Interviewer: A tryptophan sits on a strand of our target, a DUF4440 domain-containing protein from Massilia.

The target sequence is: MDTLKTTLARLGDLHDACLQAIVWDIAAGTLEFRIADIHANLRGLPDYPGLTPASIILREIGELAFDVESGARDQYISEFSVSEAGGVWRAAVFFRSNGKITATYRSADFPDVGFLSLSASVSEAT

The starting 74-residue minibinder is: MKPRVEHIEFDFEKPTMTVTKLYDPNDPTRPISTDDVAEAGRQLKDAFGDHVTVLPPEGKRLRFYVPDVAALRN

A model of the two together, with the target as the first chain:
Amino acid sequence: MDTLKTTLARLGDLHDACLQAIVWDIAAGTLEFRIADIHANLRGLPDYPGLTPASIILREIGELAFDVESGARDQYISEFSVSEAGGVWRAAVFFRSNGKITATYRSADFPDVGFLSLSASVSEAT
Amino acid sequence: MKPRVEHIEFDFEKPTMTVTKLYDPNDPTRPISTDDVAEAGRQLKDAFGDHVTVLPPEGKRLRFYVPDVAALRN
């Protein structure tokens, strides 16, 4: 659980990332966010790793609030953050359109941001 | 079943709902309307009854709340 939180922090909370799809699989109890480029906030900078599509999948969803603007082919994320209180994880995904998705979950699958991202994080810590 | 502005598919043989981007799969460039959003909300309410609260759309925003996702599988 802590690894999604630290991963999101390394990704700048996915600010400016394009969300291509939201897939809520009710039978599986999962909520998937398909992201066009997890490094979108680095585009045009020397450290940009290149276009990196990925998914974040929240599992064992307990509660879901969905407030998303229609009509746009793409949704742009303002912030994707997670927090834990009393053994329950909560995700909040805010869109530039002022839309929001919130959910409770127990576990998540998310991209490995790789050795280079971990190296950068270690450098900042030292 | 007619296309929707939102690609919301209900598979009632397997209790699965896939919610994707709001667009008409037969014409992805078609502007959506408030009526299209209301239709998506009505389909959610028809499928799940009291297990979902569908809020009135604000403009073109689909708004709903499910306090217990596990209950939708019963």

How do they meet?

Designer: Several hydrophobic binder residues surround that tryptophan, Trp24, while the binder's fourth strand pairs with target Leu64, Phe66 and Val68. All structures and binding outcomes here are computed, not measured.

Interviewer: Binder loop residue Arg61 forms a salt bridge with target Asp67, touches Val68 and Glu69, and hydrogen-bonds to Asn98's backbone. Is p.Arg61Ile predicted to hold on as well?

Designer: No, far less well. No reliable pose emerges, plausibly because isoleucine offers this acidic patch neither charge nor side-chain hydrogen bonds.

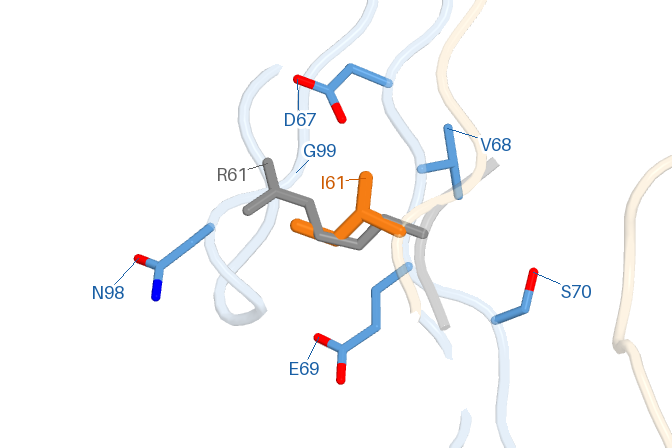
Here is p.Arg61Ile, old side chain gray and new orange, with target Asp67, Glu69 and Asn98 in blue. Only one of the repeated predictions is pictured each time, with dashes for its possible hydrogen bonds; the text counts only contacts that most of the models share.

Interviewer: Pro31, on the binder's third strand, has no lasting target contact. Briefly: p.Pro31Thr and predicted binding?

Designer: It improves, giving a new working design. Thr31 makes no lasting contact either, so the effect seems indirect. The pose shifts: binder Glu6 and Ile8 pair with the backbone of target Ile26 and Trp24, while the binder's second strand loses some packing.

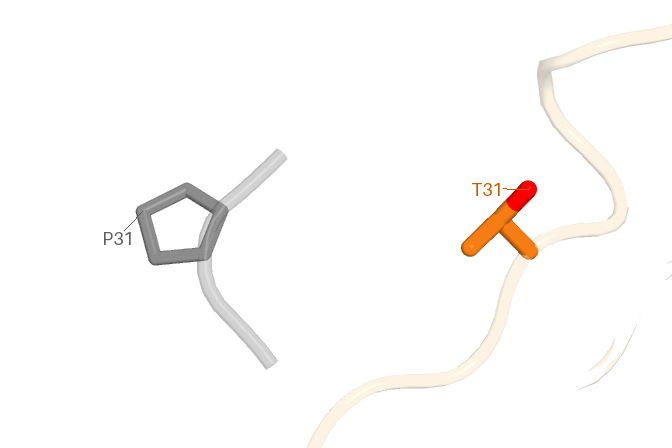
For p.Pro31Thr, the old binder is laid onto the new pose, with no target residue nearby.

Interviewer: Phe10, on the binder's first strand, pairs with target Ile22 and rests against it and Phe66. Is p.Phe10Asn a predicted gain in affinity?

Designer: No, a loss. Asn10 only grazes the target, probably being too small and polar for this hydrophobic patch.

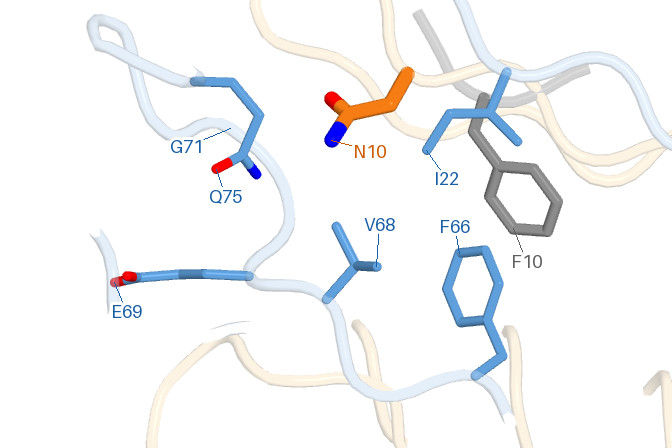
The p.Phe10Asn change appears with target Ile22, Phe66 and Val68.

Interviewer: Tell me whether p.Phe10Val, replacing the same ring, gains or loses modelled affinity.

Designer: It loses affinity. Valine keeps the backbone bond to target Ile22 but not the packing, suggesting that it lacks the reach.

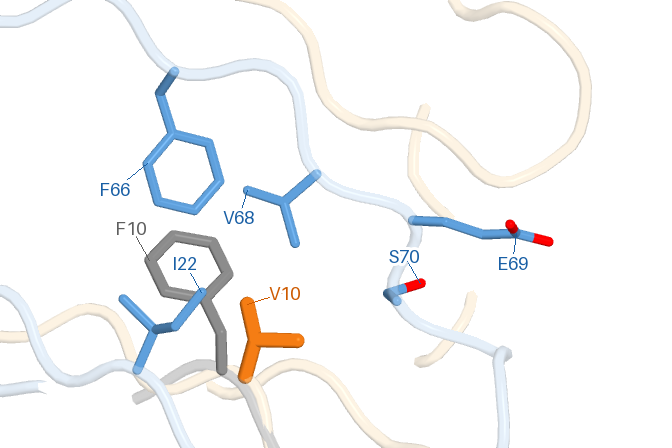
The p.Phe10Val change appears with target Ile22 and Phe66.

Interviewer: Binder loop residue Phe12 nestles among target Leu19 through Ile22, Val68 and Gln75. Should p.Phe12Ile hold on as well?

Designer: No, its predicted hold is weaker. The backbone bond to target Gln20 survives, but packing shrinks to Leu19 and Gln75. Isoleucine apparently underfills the pocket.

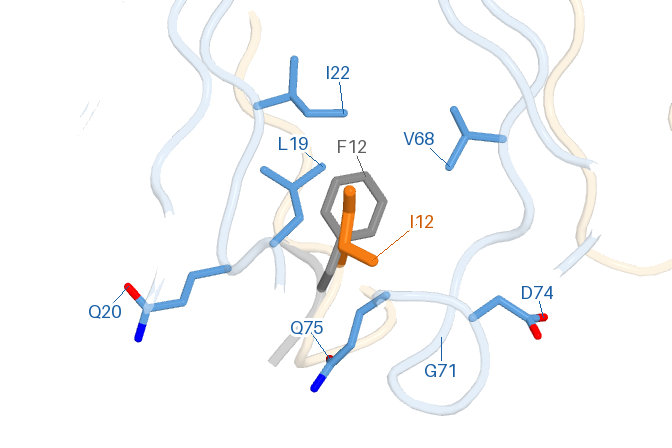
Target Leu19, Gln20 and Gln75 accompany p.Phe12Ile.

Interviewer: Back to binder Phe10, against target Ile22 and Phe66: what does p.Phe10Leu do?

Designer: It impairs predicted binding. Leucine keeps the backbone bond and touches target Phe66 and Val68, but no longer packs against Ile22. The broad ring seems to span this patch better than any of these replacements.

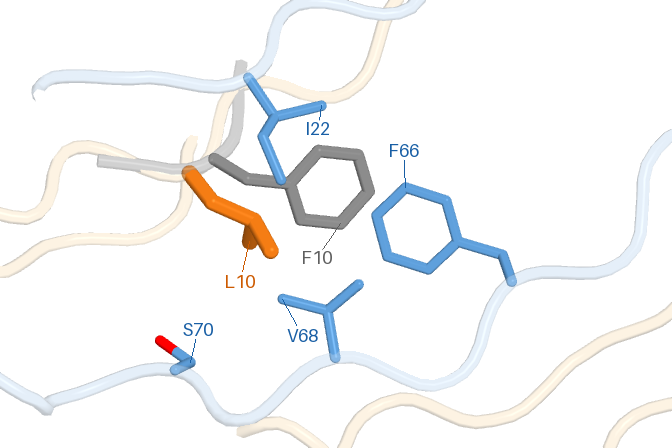
Target Ile22, Phe66 and Val68 accompany p.Phe10Leu.

Interviewer: Pro15, on the binder's second strand, just brushes target Gly71. Does p.Pro15Ala raise affinity?

Designer: Yes, predicted affinity improves, and the change joins p.Pro31Thr in the working design. Ala15 lies against target Gly71, Ala72 and Arg73, while binder Phe12 and Lys60 gain backbone bonds to target Asp74 and Gly71, respectively. Removing proline's constraint may let these segments settle together.

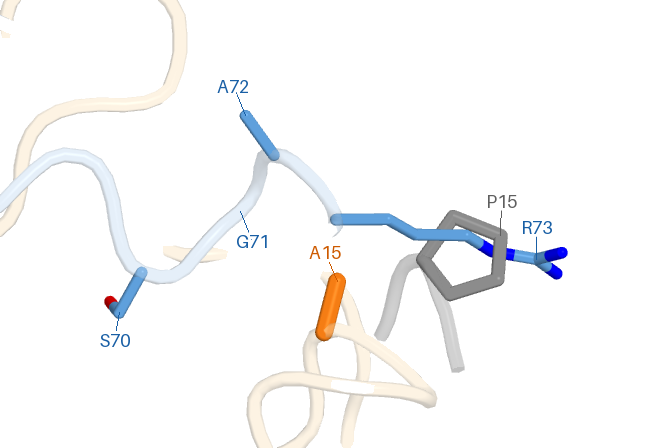
An overlay on the new pose shows p.Pro15Ala with target Gly71, Ala72 and Arg73.

Interviewer: With that alanine against the target loop, does p.Ala15Leu gain or lose affinity?

Designer: It loses predicted affinity. Leucine touches the same residues, but binder Phe12 loses its bond to target Asp74. The extra bulk may nudge the loop away.

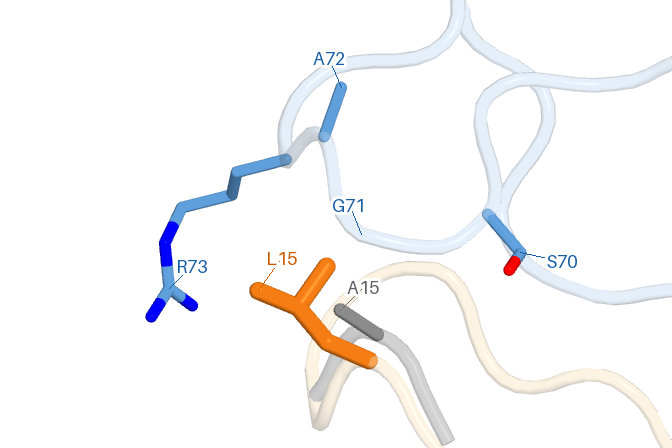
The p.Ala15Leu change appears with target Gly71, Ala72 and Arg73.

Interviewer: Phe48, on the binder's first helix, leans on target Trp24 and Ile26. Does p.Phe48Thr hold on as well?

Designer: No, it is predicted to hold less well. Thr48 has no stable contact, and despite gains elsewhere, uncovering that hydrophobic pair probably costs more.

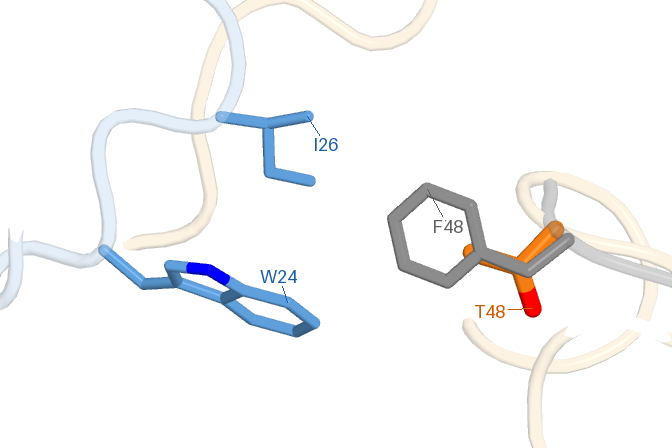
Target Trp24 and Ile26 accompany p.Phe48Thr.

Interviewer: Ile8, on the binder's first strand, meets target Trp24 through both backbone and side chain. Briefly: p.Ile8Asp and binding?

Designer: Predicted binding is severely impaired. Asp8 keeps no steady contact, the pose shifts, and binder Glu6 and Phe10 lose their backbone pairing. A charge beside the tryptophan probably dislodges the strand.

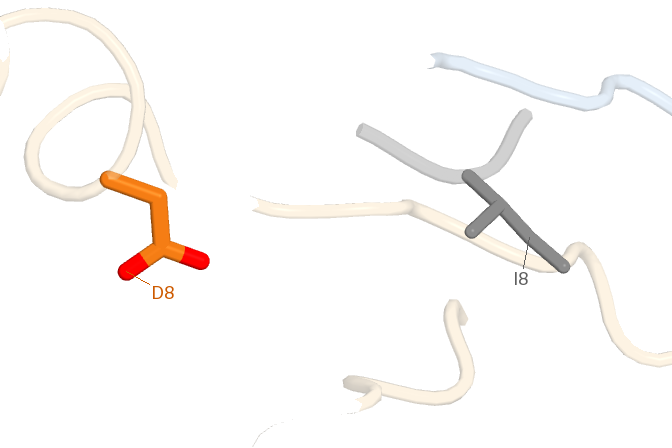
For p.Ile8Asp, the old binder overlays the new pose, with no target residue close enough to draw.

Interviewer: Returning to binder Phe48, over target Trp24 and Ile26, is p.Phe48Leu a gain in affinity?

Designer: No, computed affinity is about the same, so phenylalanine stays. Leucine keeps contact with target Trp24, and binder Ile8 picks up target Ile26. Hydrophobic cover, which threonine failed to give, seems sufficient without a ring.

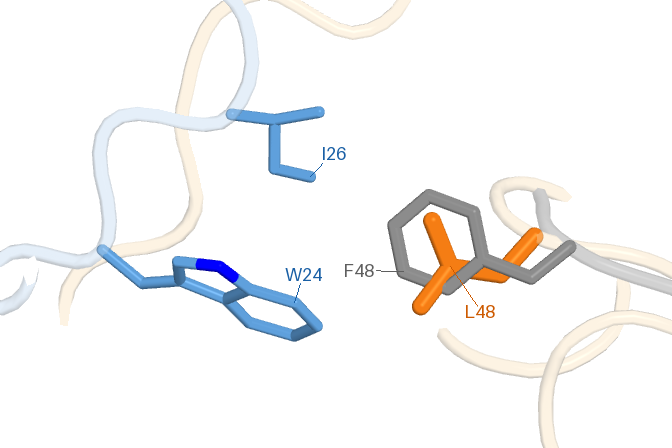
Target Trp24 and Ile26 accompany p.Phe48Leu.

Interviewer: Phe64, on the binder's fourth strand, touches target Trp24, Leu64 and Phe66. Tell me whether p.Phe64Met gains or loses affinity.

Designer: It loses modelled affinity. Methionine keeps the same partners and backbone bond, so local contacts don't explain it. Some contacts with the target loop around Gly71 disappear, and a rigid ring may simply fit better.

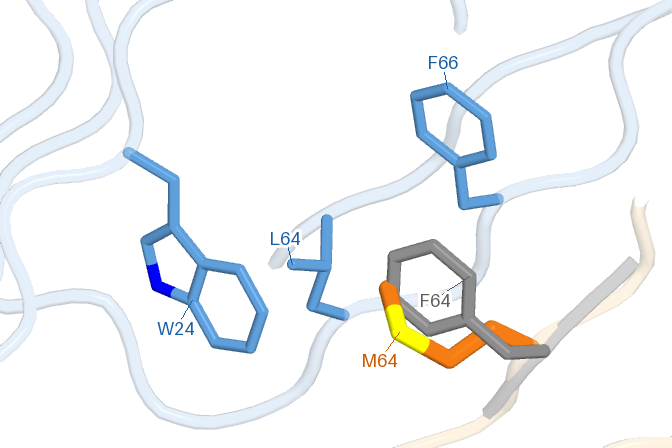
The p.Phe64Met change appears with target Trp24, Leu64 and Phe66.

Interviewer: Binder Phe12 now reaches target Ser70 and Asp74 besides its earlier partners. Does p.Phe12Pro hold on as well?

Designer: No, its expected hold is far weaker. Proline touches only target Leu19, Gln20 and Gln75, and the backbone bonds to Gln20 and Asp74 vanish. Lacking both an aromatic ring and an amide hydrogen, it probably disrupts more than isoleucine does.

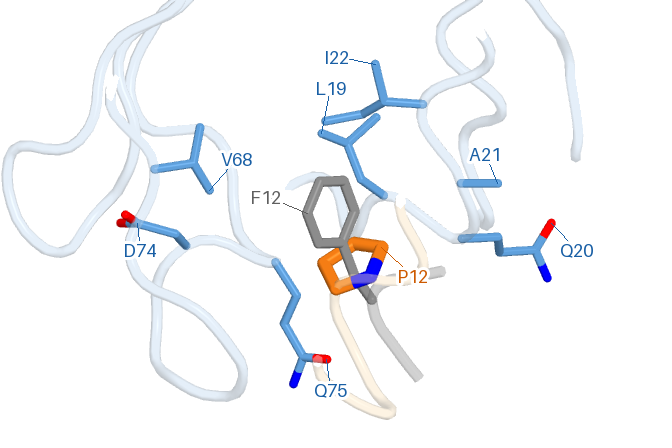
Target Leu19, Gln20, Asp74 and Gln75 accompany p.Phe12Pro.

Interviewer: Leu62, on the binder's fourth strand, touches target Phe66 and pairs with Val68. What does p.Leu62Trp do to binding?

Designer: It has little predicted effect, so leucine stays. Tryptophan keeps the pairing but trades target Phe66 for packing against Val68 and Ser70. Gains and losses elsewhere may cancel.

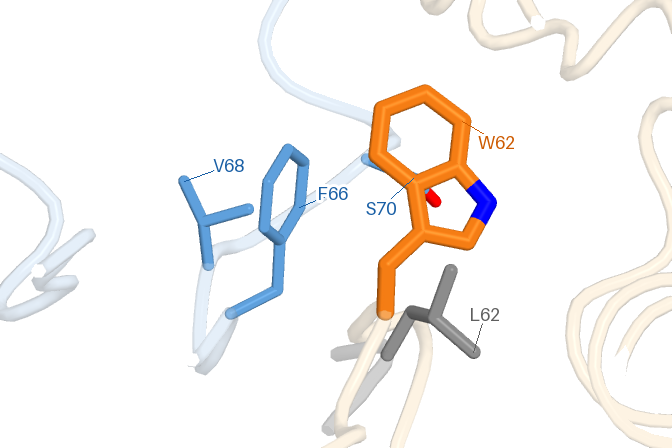
The p.Leu62Trp change appears with target Phe66, Val68 and Ser70.

Interviewer: His7, on the binder's first strand, skims target Trp24, Asp25 and Ile26. Does p.His7Leu raise affinity?

Designer: No, predicted affinity is essentially unchanged, and histidine stays. Leucine rests on target Val23 and Asp25, but that partly charged surface apparently offers little reward.

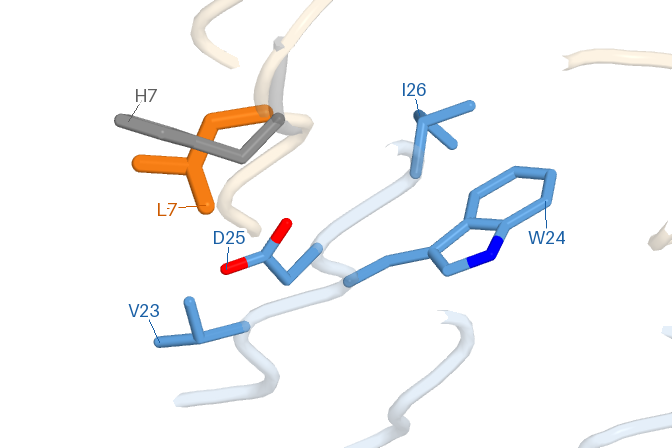
Target Val23 through Ile26 accompany p.His7Leu.

Interviewer: At binder Leu62 again, beside target Phe66, does p.Leu62Tyr gain or lose predicted affinity?

Designer: Neither, so it isn't kept. Tyrosine preserves the pairing and touches target Phe66, Val68 and Ser70, while binder Phe12 loses contacts. As with tryptophan, the backbone bond may matter more than side-chain size.

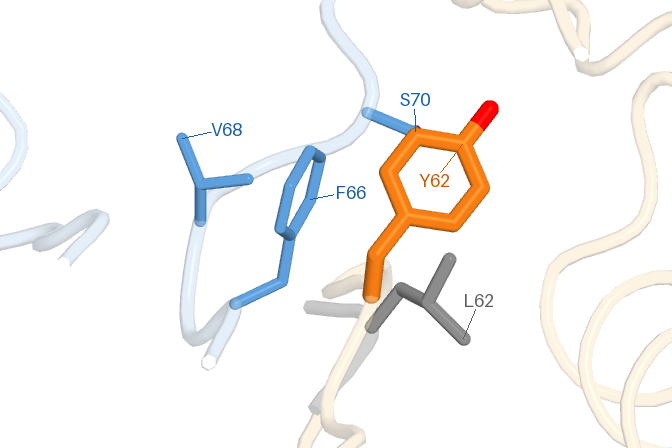
Target Phe66, Val68 and Ser70 accompany p.Leu62Tyr.

Interviewer: Glu6, on the binder's first strand, pairs with target Ile26. Is p.Glu6His expected to hold on as well?

Designer: Yes, about as well, though glutamate stays. Histidine bonds with target Ile26 and Ala27 backbone to backbone, which may explain why the side chain matters little.

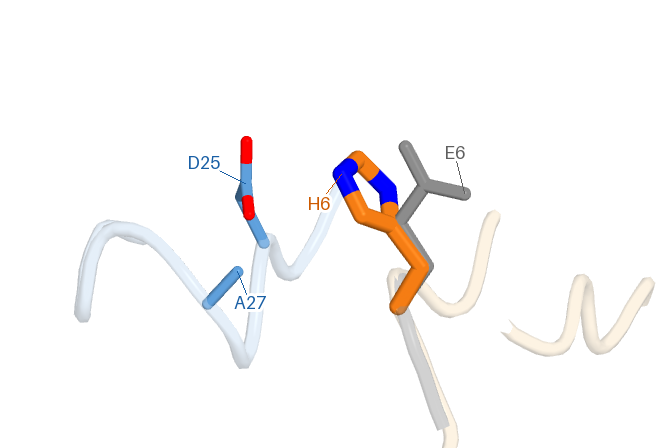
The p.Glu6His change appears with target Asp25 and Ala27.

Interviewer: Binder loop residue Glu13 hydrogen-bonds to target Gln20. Briefly: p.Glu13Gln and binding?

Designer: No real effect is predicted, and the working design stands. Glutamine only brushes target Gln20 and Arg73, suggesting that the lost bond contributes little.

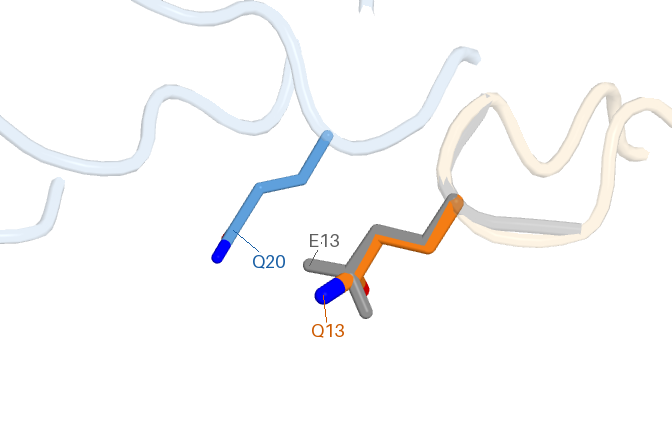
Target Gln20 accompanies p.Glu13Gln.

Interviewer: Which design comes out best?

Designer: The one carrying p.Pro31Thr and p.Pro15Ala, with a confidently modelled interface and far better predicted binding than the start.

Its sequence is: MKPRVEHIEFDFEKATMTVTKLYDPNDPTRTISTDDVAEAGRQLKDAFGDHVTVLPPEGKRLRFYVPDVAALRN

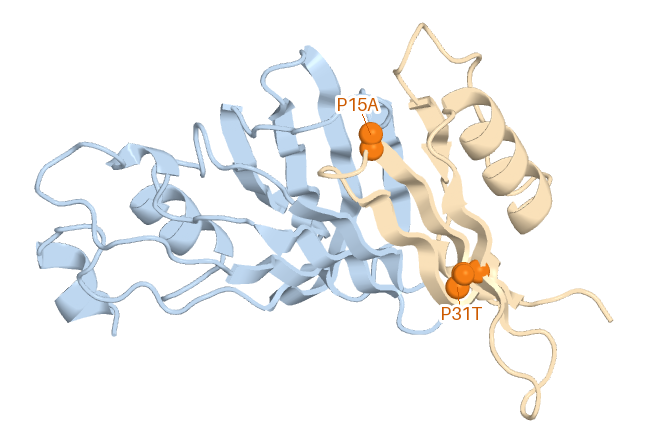
The final complex shows the target in pale blue and the binder in pale orange, with binder Ala15 and Thr31 as orange spheres.

Interviewer: So what does this target want from a binder?

Designer: The predictions favor backbone pairing along two target stretches, Gln20 to Ile26 and Gly62 to Gly71, with hydrophobic side chains covering Ile22, Trp24 and Phe66 between them.

On the binder, they favor phenylalanine at 10, 12 and 64, isoleucine at 8, phenylalanine or leucine at 48, and Arg61 facing target Asp67 and Glu69. Small alanine suits 15, and threonine outdoes proline at 31, apparently indirectly. Positions 6, 7, 13 and 62 tolerate the changes tried. The things to avoid are replacing those three phenylalanine rings, putting charged or small polar residues against target Trp24, removing the arginine at binder position 61, and adding bulk at 15.